Mutations in a minibinder against bacterial L-rhamnose mutarotase

Target sequence: MERVASIMYLYPGNKEEYKKRHDELWPEMKEALKAHGAANYSIFLDEKTDTLFAYVEVEDKAIYDKIAETEICQKWWKYMAPIMKSNPNNSPVAVDLKEVFYLA

Starting binder sequence: NRPEEDLIQMGRNLARNILNDPDFDMDSAKVYLRAMLNTARQYGMEEAARFLEALLKNTTFEELKRMAKLFMEDLEAFMEMAREYLREHQ

Predicted structure:
Amino acid sequence: MERVASIMYLYPGNKEEYKKRHDELWPEMKEALKAHGAANYSIFLDEKTDTLFAYVEVEDKAIYDKIAETEICQKWWKYMAPIMKSNPNNSPVAVDLKEVFYLA
Amino acid sequence: NRPEEDLIQMGRNLARNILNDPDFDMDSAKVYLRAMLNTARQYGMEEAARFLEALLKNTTFEELKRMAKLFMEDLEAFMEMAREYLREHQ
Repeated sequence: MERVASIMYLYPGNKEEYKKRHDELWPEMKEALKAHGAANYSIFLDEKTDTLFAYVEVEDKAIYDKIAETEICQKWWKYMAPIMKSNPNNSPVAVDLKEVFYLA
Repeated sequence: NRPEEDLIQMGRNLARNILNDPDFDMDSAKVYLRAMLNTARQYGMEEAARFLEALLKNTTFEELKRMAKLFMEDLEAFMEMAREYLREHQ
């Protein structure tokens, strides 16, 4: 399992909506995450800066990255784009984080 | 980011969708307008919030298309139109 972490950016005032949409995660989006080997997916919010910290464990990063090519992921991105900083293709603006410590 | 910059970017994203996505509709536009309203309120931008509330209550998709074109072509003119719109719908 590879551990993947990243930063994303919420538009201020939308934290309740962000949580609600994830609490109501579409069943097909959940199945797509599982099918691409994702597990232990957590997203944390720094409420002072509206910064989102995503953590997920993946079986194979190259396979996981292909989720971006699925119709369901593109629909999910389009759905989330109004409340978070997004690229022109609706993917979230994100910064990949480097792991600097791990303790099992 | 500065509050105006966030709202302007959200507005640009909305306008781009209105003008370029043939399947984009009033329901989709309302999702953007509500997100922008939340941001305007969070920043205490009362005039912007009142304008967004008026749009959510009163506007049509055809009116939004005209506003989107103006927004992309001339932001200063859009802002003046927005102040007039708010005055007419208070």

All structures and binding effects described here are predicted by computation, and none has been measured.

Does mutating the binder's methionine 10 to glutamine and serine 28 to methionine favour or disfavour binding?

Prediction: It strongly disfavours binding, so the starting sequence remains the working design. In the first helix, Gln10 still lies against the target's Tyr11 and adds a hydrogen bond to the backbone of Pro82. In the second, Met28 reaches the target's Lys78, where serine had no lasting contact. However, binder Thr39 stops packing against target Pro12. A polar amide may be a poor substitute for methionine beside an aromatic ring, though the two mutations are not tested separately.

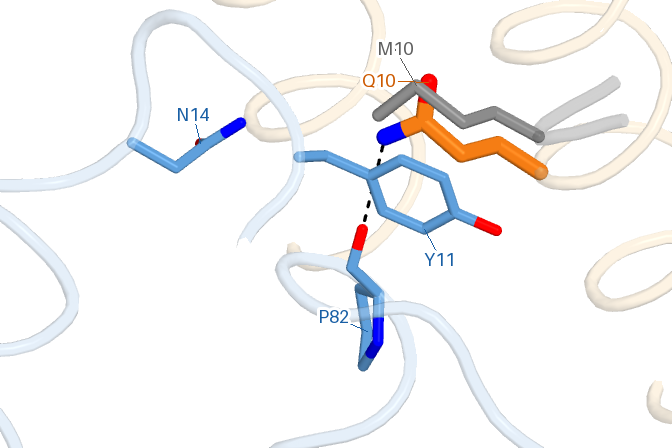
Methionine 10 to glutamine near the target's Tyr11, Asn14 and Pro82, with the old side chain gray, the new one orange and target residues blue. These views use one predicted model apiece and draw its polar contacts as dashes; the text counts only contacts that most of the models share.

Will the target be bound less tightly after mutating valine 31 to isoleucine and tyrosine 32 to leucine?

Prediction: Yes, less tightly. Both second-helix residues originally rest on the target's Pro82. Leu32 still does, but Ile31 only grazes the target's Arg21, and binder Ala35 loses its packing against Pro82 and Ile83. This nonpolar patch seems to need a particular shape as well as hydrophobicity.

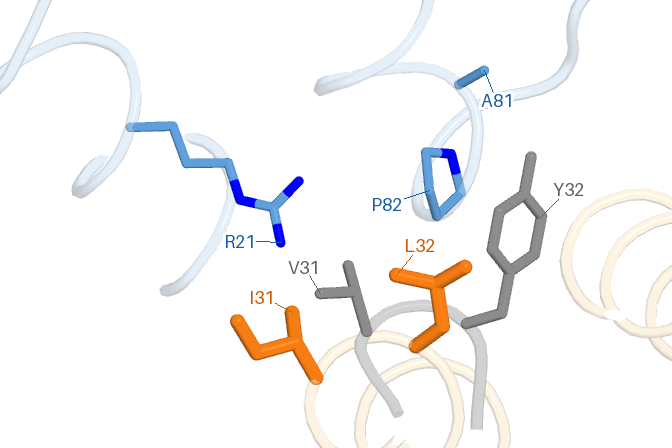
Valine 31 to isoleucine and tyrosine 32 to leucine, with target Arg21, Ala81 and Pro82.

How does mutating asparagine 38 to proline and threonine 39 to valine affect complex formation?

Prediction: Complex formation is strongly disfavoured, and no reliable binding arrangement emerges. In the working design, both second-helix residues hydrogen-bond to the target's Asn14. Asn38 also touches its Gly13, while Thr39 packs against Pro12 and bonds to its backbone. Proline tends to disrupt helices and valine lacks threonine's hydroxyl, so either could be responsible.

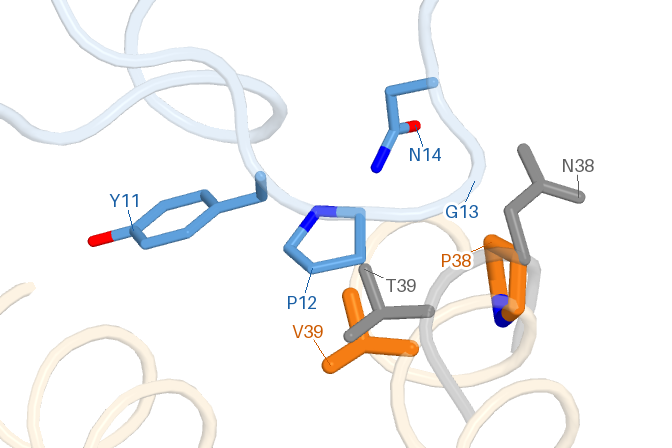
Asparagine 38 to proline and threonine 39 to valine, beside target residues Tyr11 to Asn14.

Can a mutant with asparagine 38 to aspartate and threonine 39 to isoleucine out-bind the working design?

Prediction: No, it falls far short, again without a dependable placement on the target. Aspartate cannot donate hydrogen bonds as asparagine's amide does, and isoleucine replaces a hydroxyl with nonpolar bulk. With no proline involved this time, the result suggests that the polar pairing with the target's Pro12 to Asn14 loop matters.

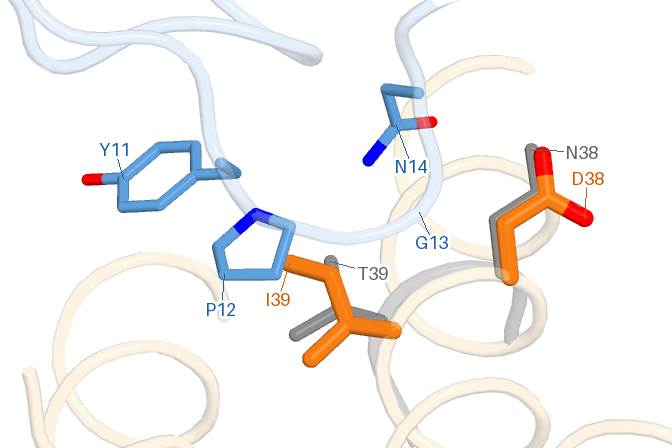
Asparagine 38 to aspartate and threonine 39 to isoleucine, overlaid on the earlier design's pose beside target residues Tyr11 to Asn14.

Is binding helped or hindered by mutating aspartate 21 to proline and tyrosine 43 to phenylalanine?

Prediction: It is hindered. Asp21, in the loop between the binder's first two helices, forms a salt bridge with the target's Lys78, whereas proline makes no stable contact. Phe43, in the second helix, rests on the target's Pro12 as tyrosine did, so the lost charge pair is the likelier cause.

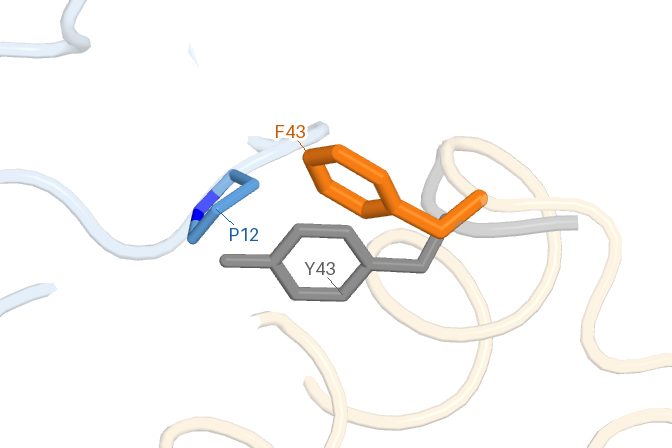
Tyrosine 43 to phenylalanine, with the target's Pro12.

Will the binder hold the target less tightly after mutating aspartate 6 to lysine and glutamine 9 to leucine?

Prediction: Yes, much less tightly. In the first helix, Lys6 lies against the target's Pro12, whereas aspartate lay against Tyr11. Leu9 only brushes Tyr11, as glutamine did, and skims the target's Lys85. Binder Asn13 even gains a hydrogen bond to Tyr11. These contacts do not explain the loss, although added positive charge near Lys85 might contribute.

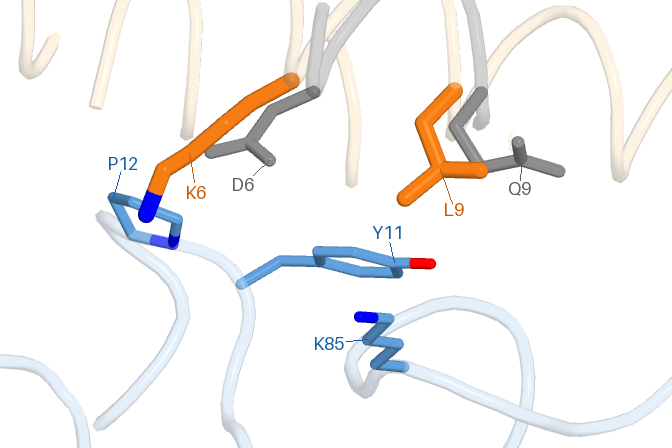
Aspartate 6 to lysine and glutamine 9 to leucine, with target Tyr11, Pro12 and Lys85.

What happens to complex formation on mutating asparagine 1 to aspartate and asparagine 38 to leucine?

Prediction: It is disfavoured. The binder's first residue loses only a faint contact with the target's Lys85. Leu38 packs against the target's Asn14 but gives up asparagine's hydrogen bond to it and the contact with Gly13. Binder Arg16 newly touches target Pro88, which apparently does not compensate.

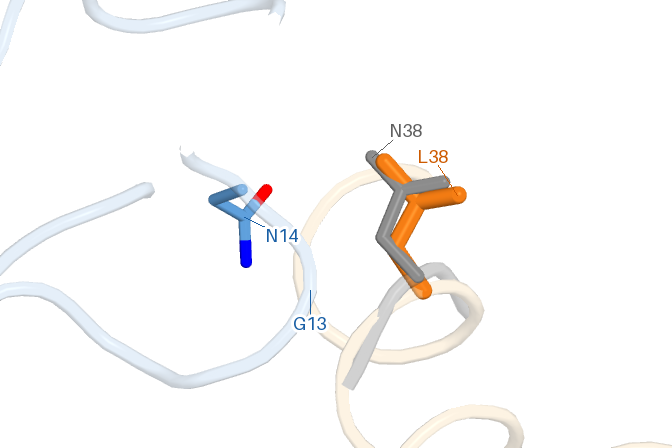
Asparagine 38 to leucine, with target Gly13 and Asn14.

Can the mutant carrying aspartate 6 to phenylalanine and tyrosine 43 to aspartate out-bind the working design?

Prediction: No, it roughly ties and is not kept. Phe6 covers the target's Pro12 as well as Tyr11, binder Gln9 now packs against Tyr11, and both Gln9 and Asn13 hydrogen-bond to it. Asp43, however, scarcely reaches Pro12, where tyrosine was well seated. A gain on the first helix may be cancelling a loss on the second.

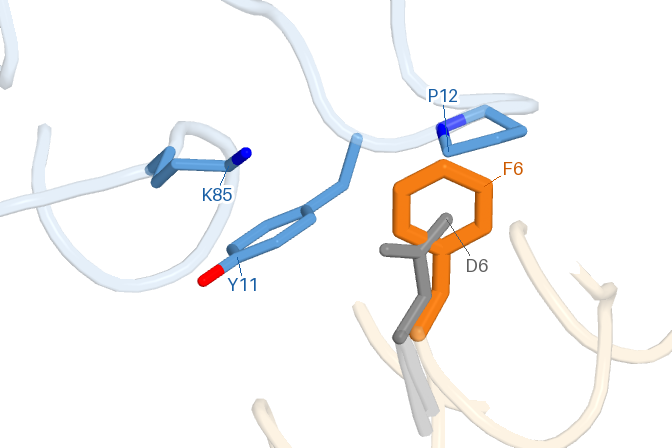
Aspartate 6 to phenylalanine, with target Tyr11, Pro12 and Lys85.

Does mutating aspartate 6 to isoleucine and tyrosine 43 to methionine favour or disfavour binding?

Prediction: It favours binding, and this mutant becomes the working design. Ile6 packs against the target's Pro12 instead of Tyr11, Met43 preserves tyrosine's contact with Pro12, and binder Asn13 gains its hydrogen bond to Tyr11. Nonpolar side chains at both positions plausibly suit the proline ring, a combination the previous mutant lacked.

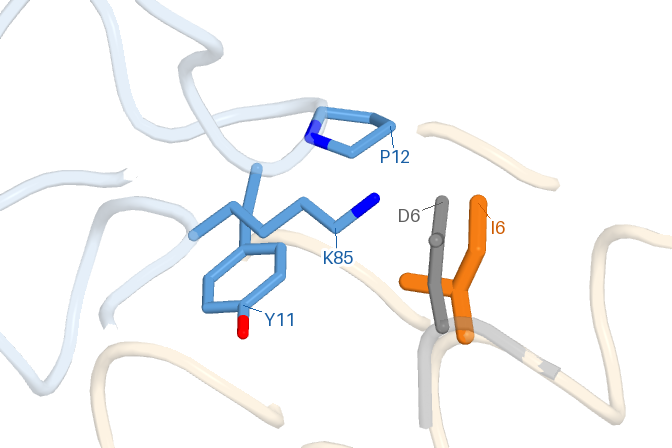
Aspartate 6 to isoleucine, with target Tyr11, Pro12 and Lys85.

Will the target be bound less tightly after mutating glutamine 9 to glutamate and serine 28 to methionine?

Prediction: No, more tightly, and both mutations are carried forward. Where glutamine only brushed the target's Tyr11, Glu9 packs against it and forms a hydrogen bond, as suits a carboxylate near a tyrosine hydroxyl. Binder Ile6 now touches Tyr11 too. Met28 reaches the target's Lys78, which serine did not, probably using its nonpolar stem. Met28 also appeared in the first mutant, making Gln10 the likelier source of that loss.

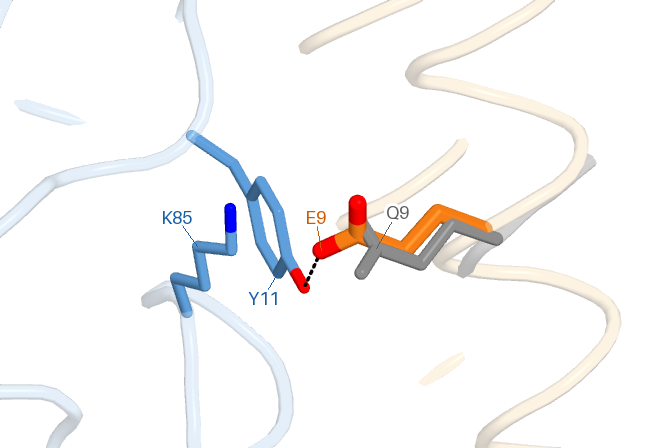
Glutamine 9 to glutamate, with target Tyr11 and Lys85.

How does complex formation respond to mutating glutamate 9 to aspartate and methionine 10 to isoleucine?

Prediction: It is disfavoured. Asp9 keeps the charge but seems too short to reach the target's Tyr11. Ile10 retains methionine's contact with Tyr11 and adds one with Pro82. Binder Met28 and Val31 now touch target Tyr79, and Tyr32 bonds to the backbone of target Lys78. In exchange, Ile6 leaves Pro12, Val31 leaves Pro82 and Asn13 loses its bond to Tyr11, suggesting a shift to a poorer fit.

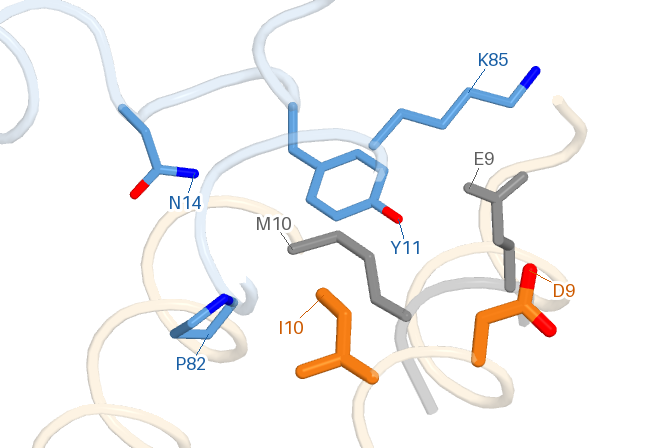
Glutamate 9 to aspartate and methionine 10 to isoleucine, with target Tyr11, Asn14, Pro82 and Lys85.

Can a mutant with methionine 10 to aspartate and methionine 43 to tyrosine out-bind the working design?

Prediction: No, it falls far short, and its position on the target is uncertain. The two methionines had rested on the target's Tyr11 and Pro12, respectively. Tyr43 was accommodated in the starting design, so suspicion falls on Asp10, which puts a short, charged group in place of nonpolar packing.

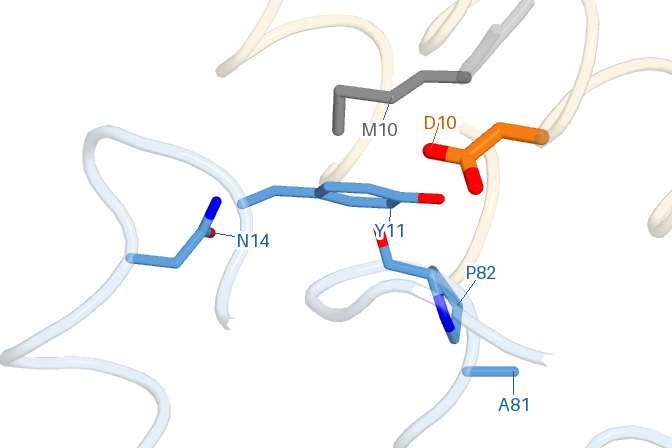
Methionine 10 to aspartate, with target Tyr11, Asn14, Ala81 and Pro82.

Is binding favoured or disfavoured by mutating alanine 35 to valine and asparagine 38 to aspartate?

Prediction: It is strongly disfavoured. Val35, in the second helix, still packs against the target's Pro82 and Ile83 but loses alanine's backbone hydrogen bond to Asn14. Asp38 keeps none of asparagine's contacts. Binder Thr39 and Glu9 also lose their bonds to Asn14 and Tyr11, respectively, and Gln42 leaves Pro12. Valine's bulk may hold the helix away, or aspartate may unsettle the polar network.

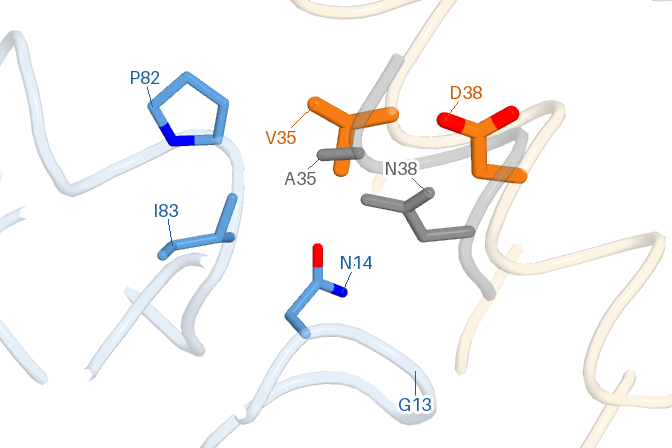
Alanine 35 to valine and asparagine 38 to aspartate, with target Gly13, Asn14, Pro82 and Ile83.

Will the target be held less tightly after mutating valine 31 to aspartate and glutamine 42 to lysine?

Prediction: No, more tightly, and the mutant becomes the working design. Asp31 keeps valine's contact with the target's Pro82 and adds a salt bridge with Arg21. Lys42, further along the second helix, lies against the target's Pro12 and Gly13 just as glutamine did. The new charge pair is the most apparent explanation, though neither mutation is tested alone.

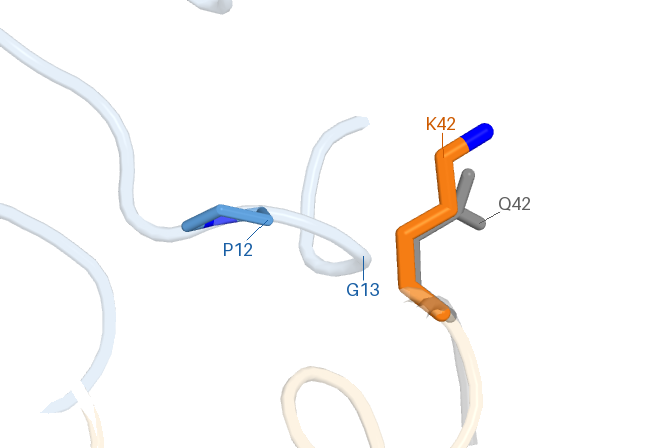
Glutamine 42 to lysine, with target Pro12 and Gly13.

What effect does mutating methionine 10 to leucine and methionine 28 to leucine have on complex formation?

Prediction: Complex formation is strongly disfavoured. Leu10 still meets the target's Tyr11, but Leu28 hardly reaches Lys78. Binder Asn13 loses its bond to Tyr11, Ala35 its backbone bond to Asn14, and Asn38 its contact with Gly13. Shorter, branched leucine may not reproduce the fit of flexible methionine.

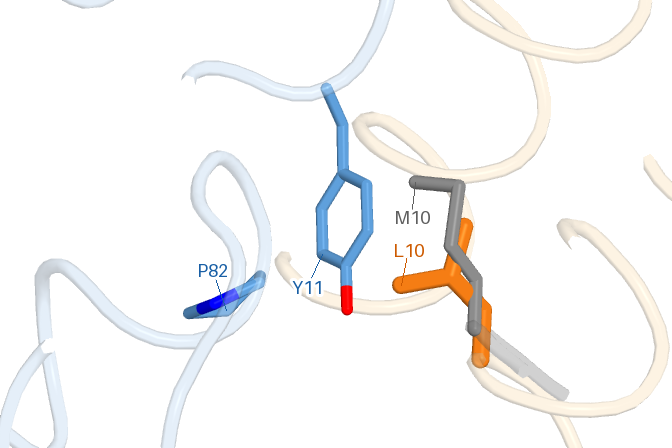
Methionine 10 to leucine, with target Tyr11 and Pro82.

Can the mutant carrying tyrosine 32 to methionine and alanine 35 to glutamate out-bind the working design?

Prediction: No, it falls far short and yields no trustworthy arrangement. Tyr32 had covered the target's Pro82, and Ala35 had nestled against Pro82 and Ile83 while bonding to Asn14 through its backbone. Glutamate is probably too large and charged for that spot, and losing the aromatic ring may add to the cost.

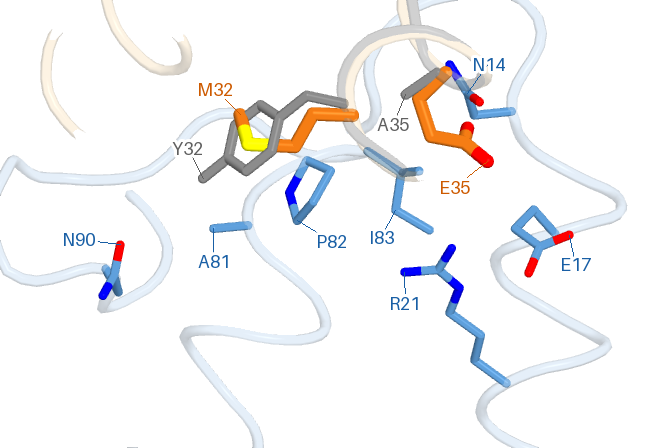
Tyrosine 32 to methionine and alanine 35 to glutamate, overlaid on the earlier design's pose near target Asn14, Pro82 and Ile83.

The best design overall carries Ile6, Glu9, Met28, Asp31, Lys42 and Met43. It is predicted to bind far better than the starting design, with a confidently modelled interface.

Final binder sequence: NRPEEILIEMGRNLARNILNDPDFDMDMAKDYLRAMLNTARKMGMEEAARFLEALLKNTTFEELKRMAKLFMEDLEAFMEMAREYLREHQ

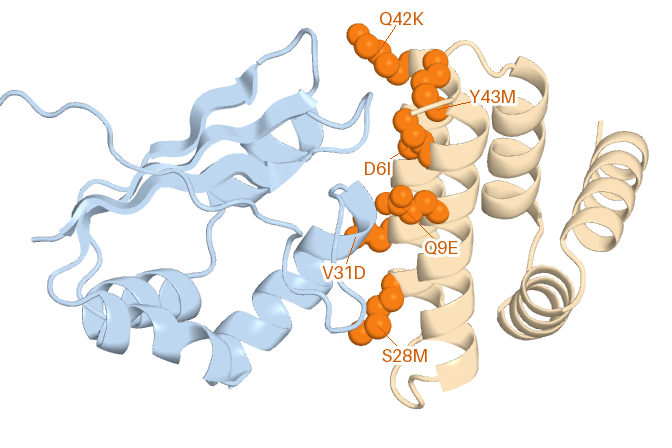
The final complex, with the target pale blue, the binder pale orange and the side chains that differ from the start as orange spheres.

The predictions favour a binder that surrounds the target's Tyr11 to Asn14 loop while also resting on Pro82 and Ile83. Around Tyr11 and Pro12, they favour nonpolar side chains at binder positions 6 and 43, methionine at 10, and hydrogen bonding from Glu9 and Asn13, with Lys42 lying over Pro12 and Gly13. The target's Asn14 is best served by the binder's Asn38 amide, Thr39 hydroxyl and Ala35 backbone, while small Ala35 and aromatic Tyr32 suit the Pro82 patch. Acidic binder residues at 21 and 31 pair with the target's Lys78 and Arg21, and Met28 adds packing against Lys78.

The predictions argue against enlarging position 35, shortening Glu9, removing the charge at 21, or replacing Met10, Asn38 or Thr39, even with similar residues. Because the mutations come in pairs, these preferences for individual positions remain inferences.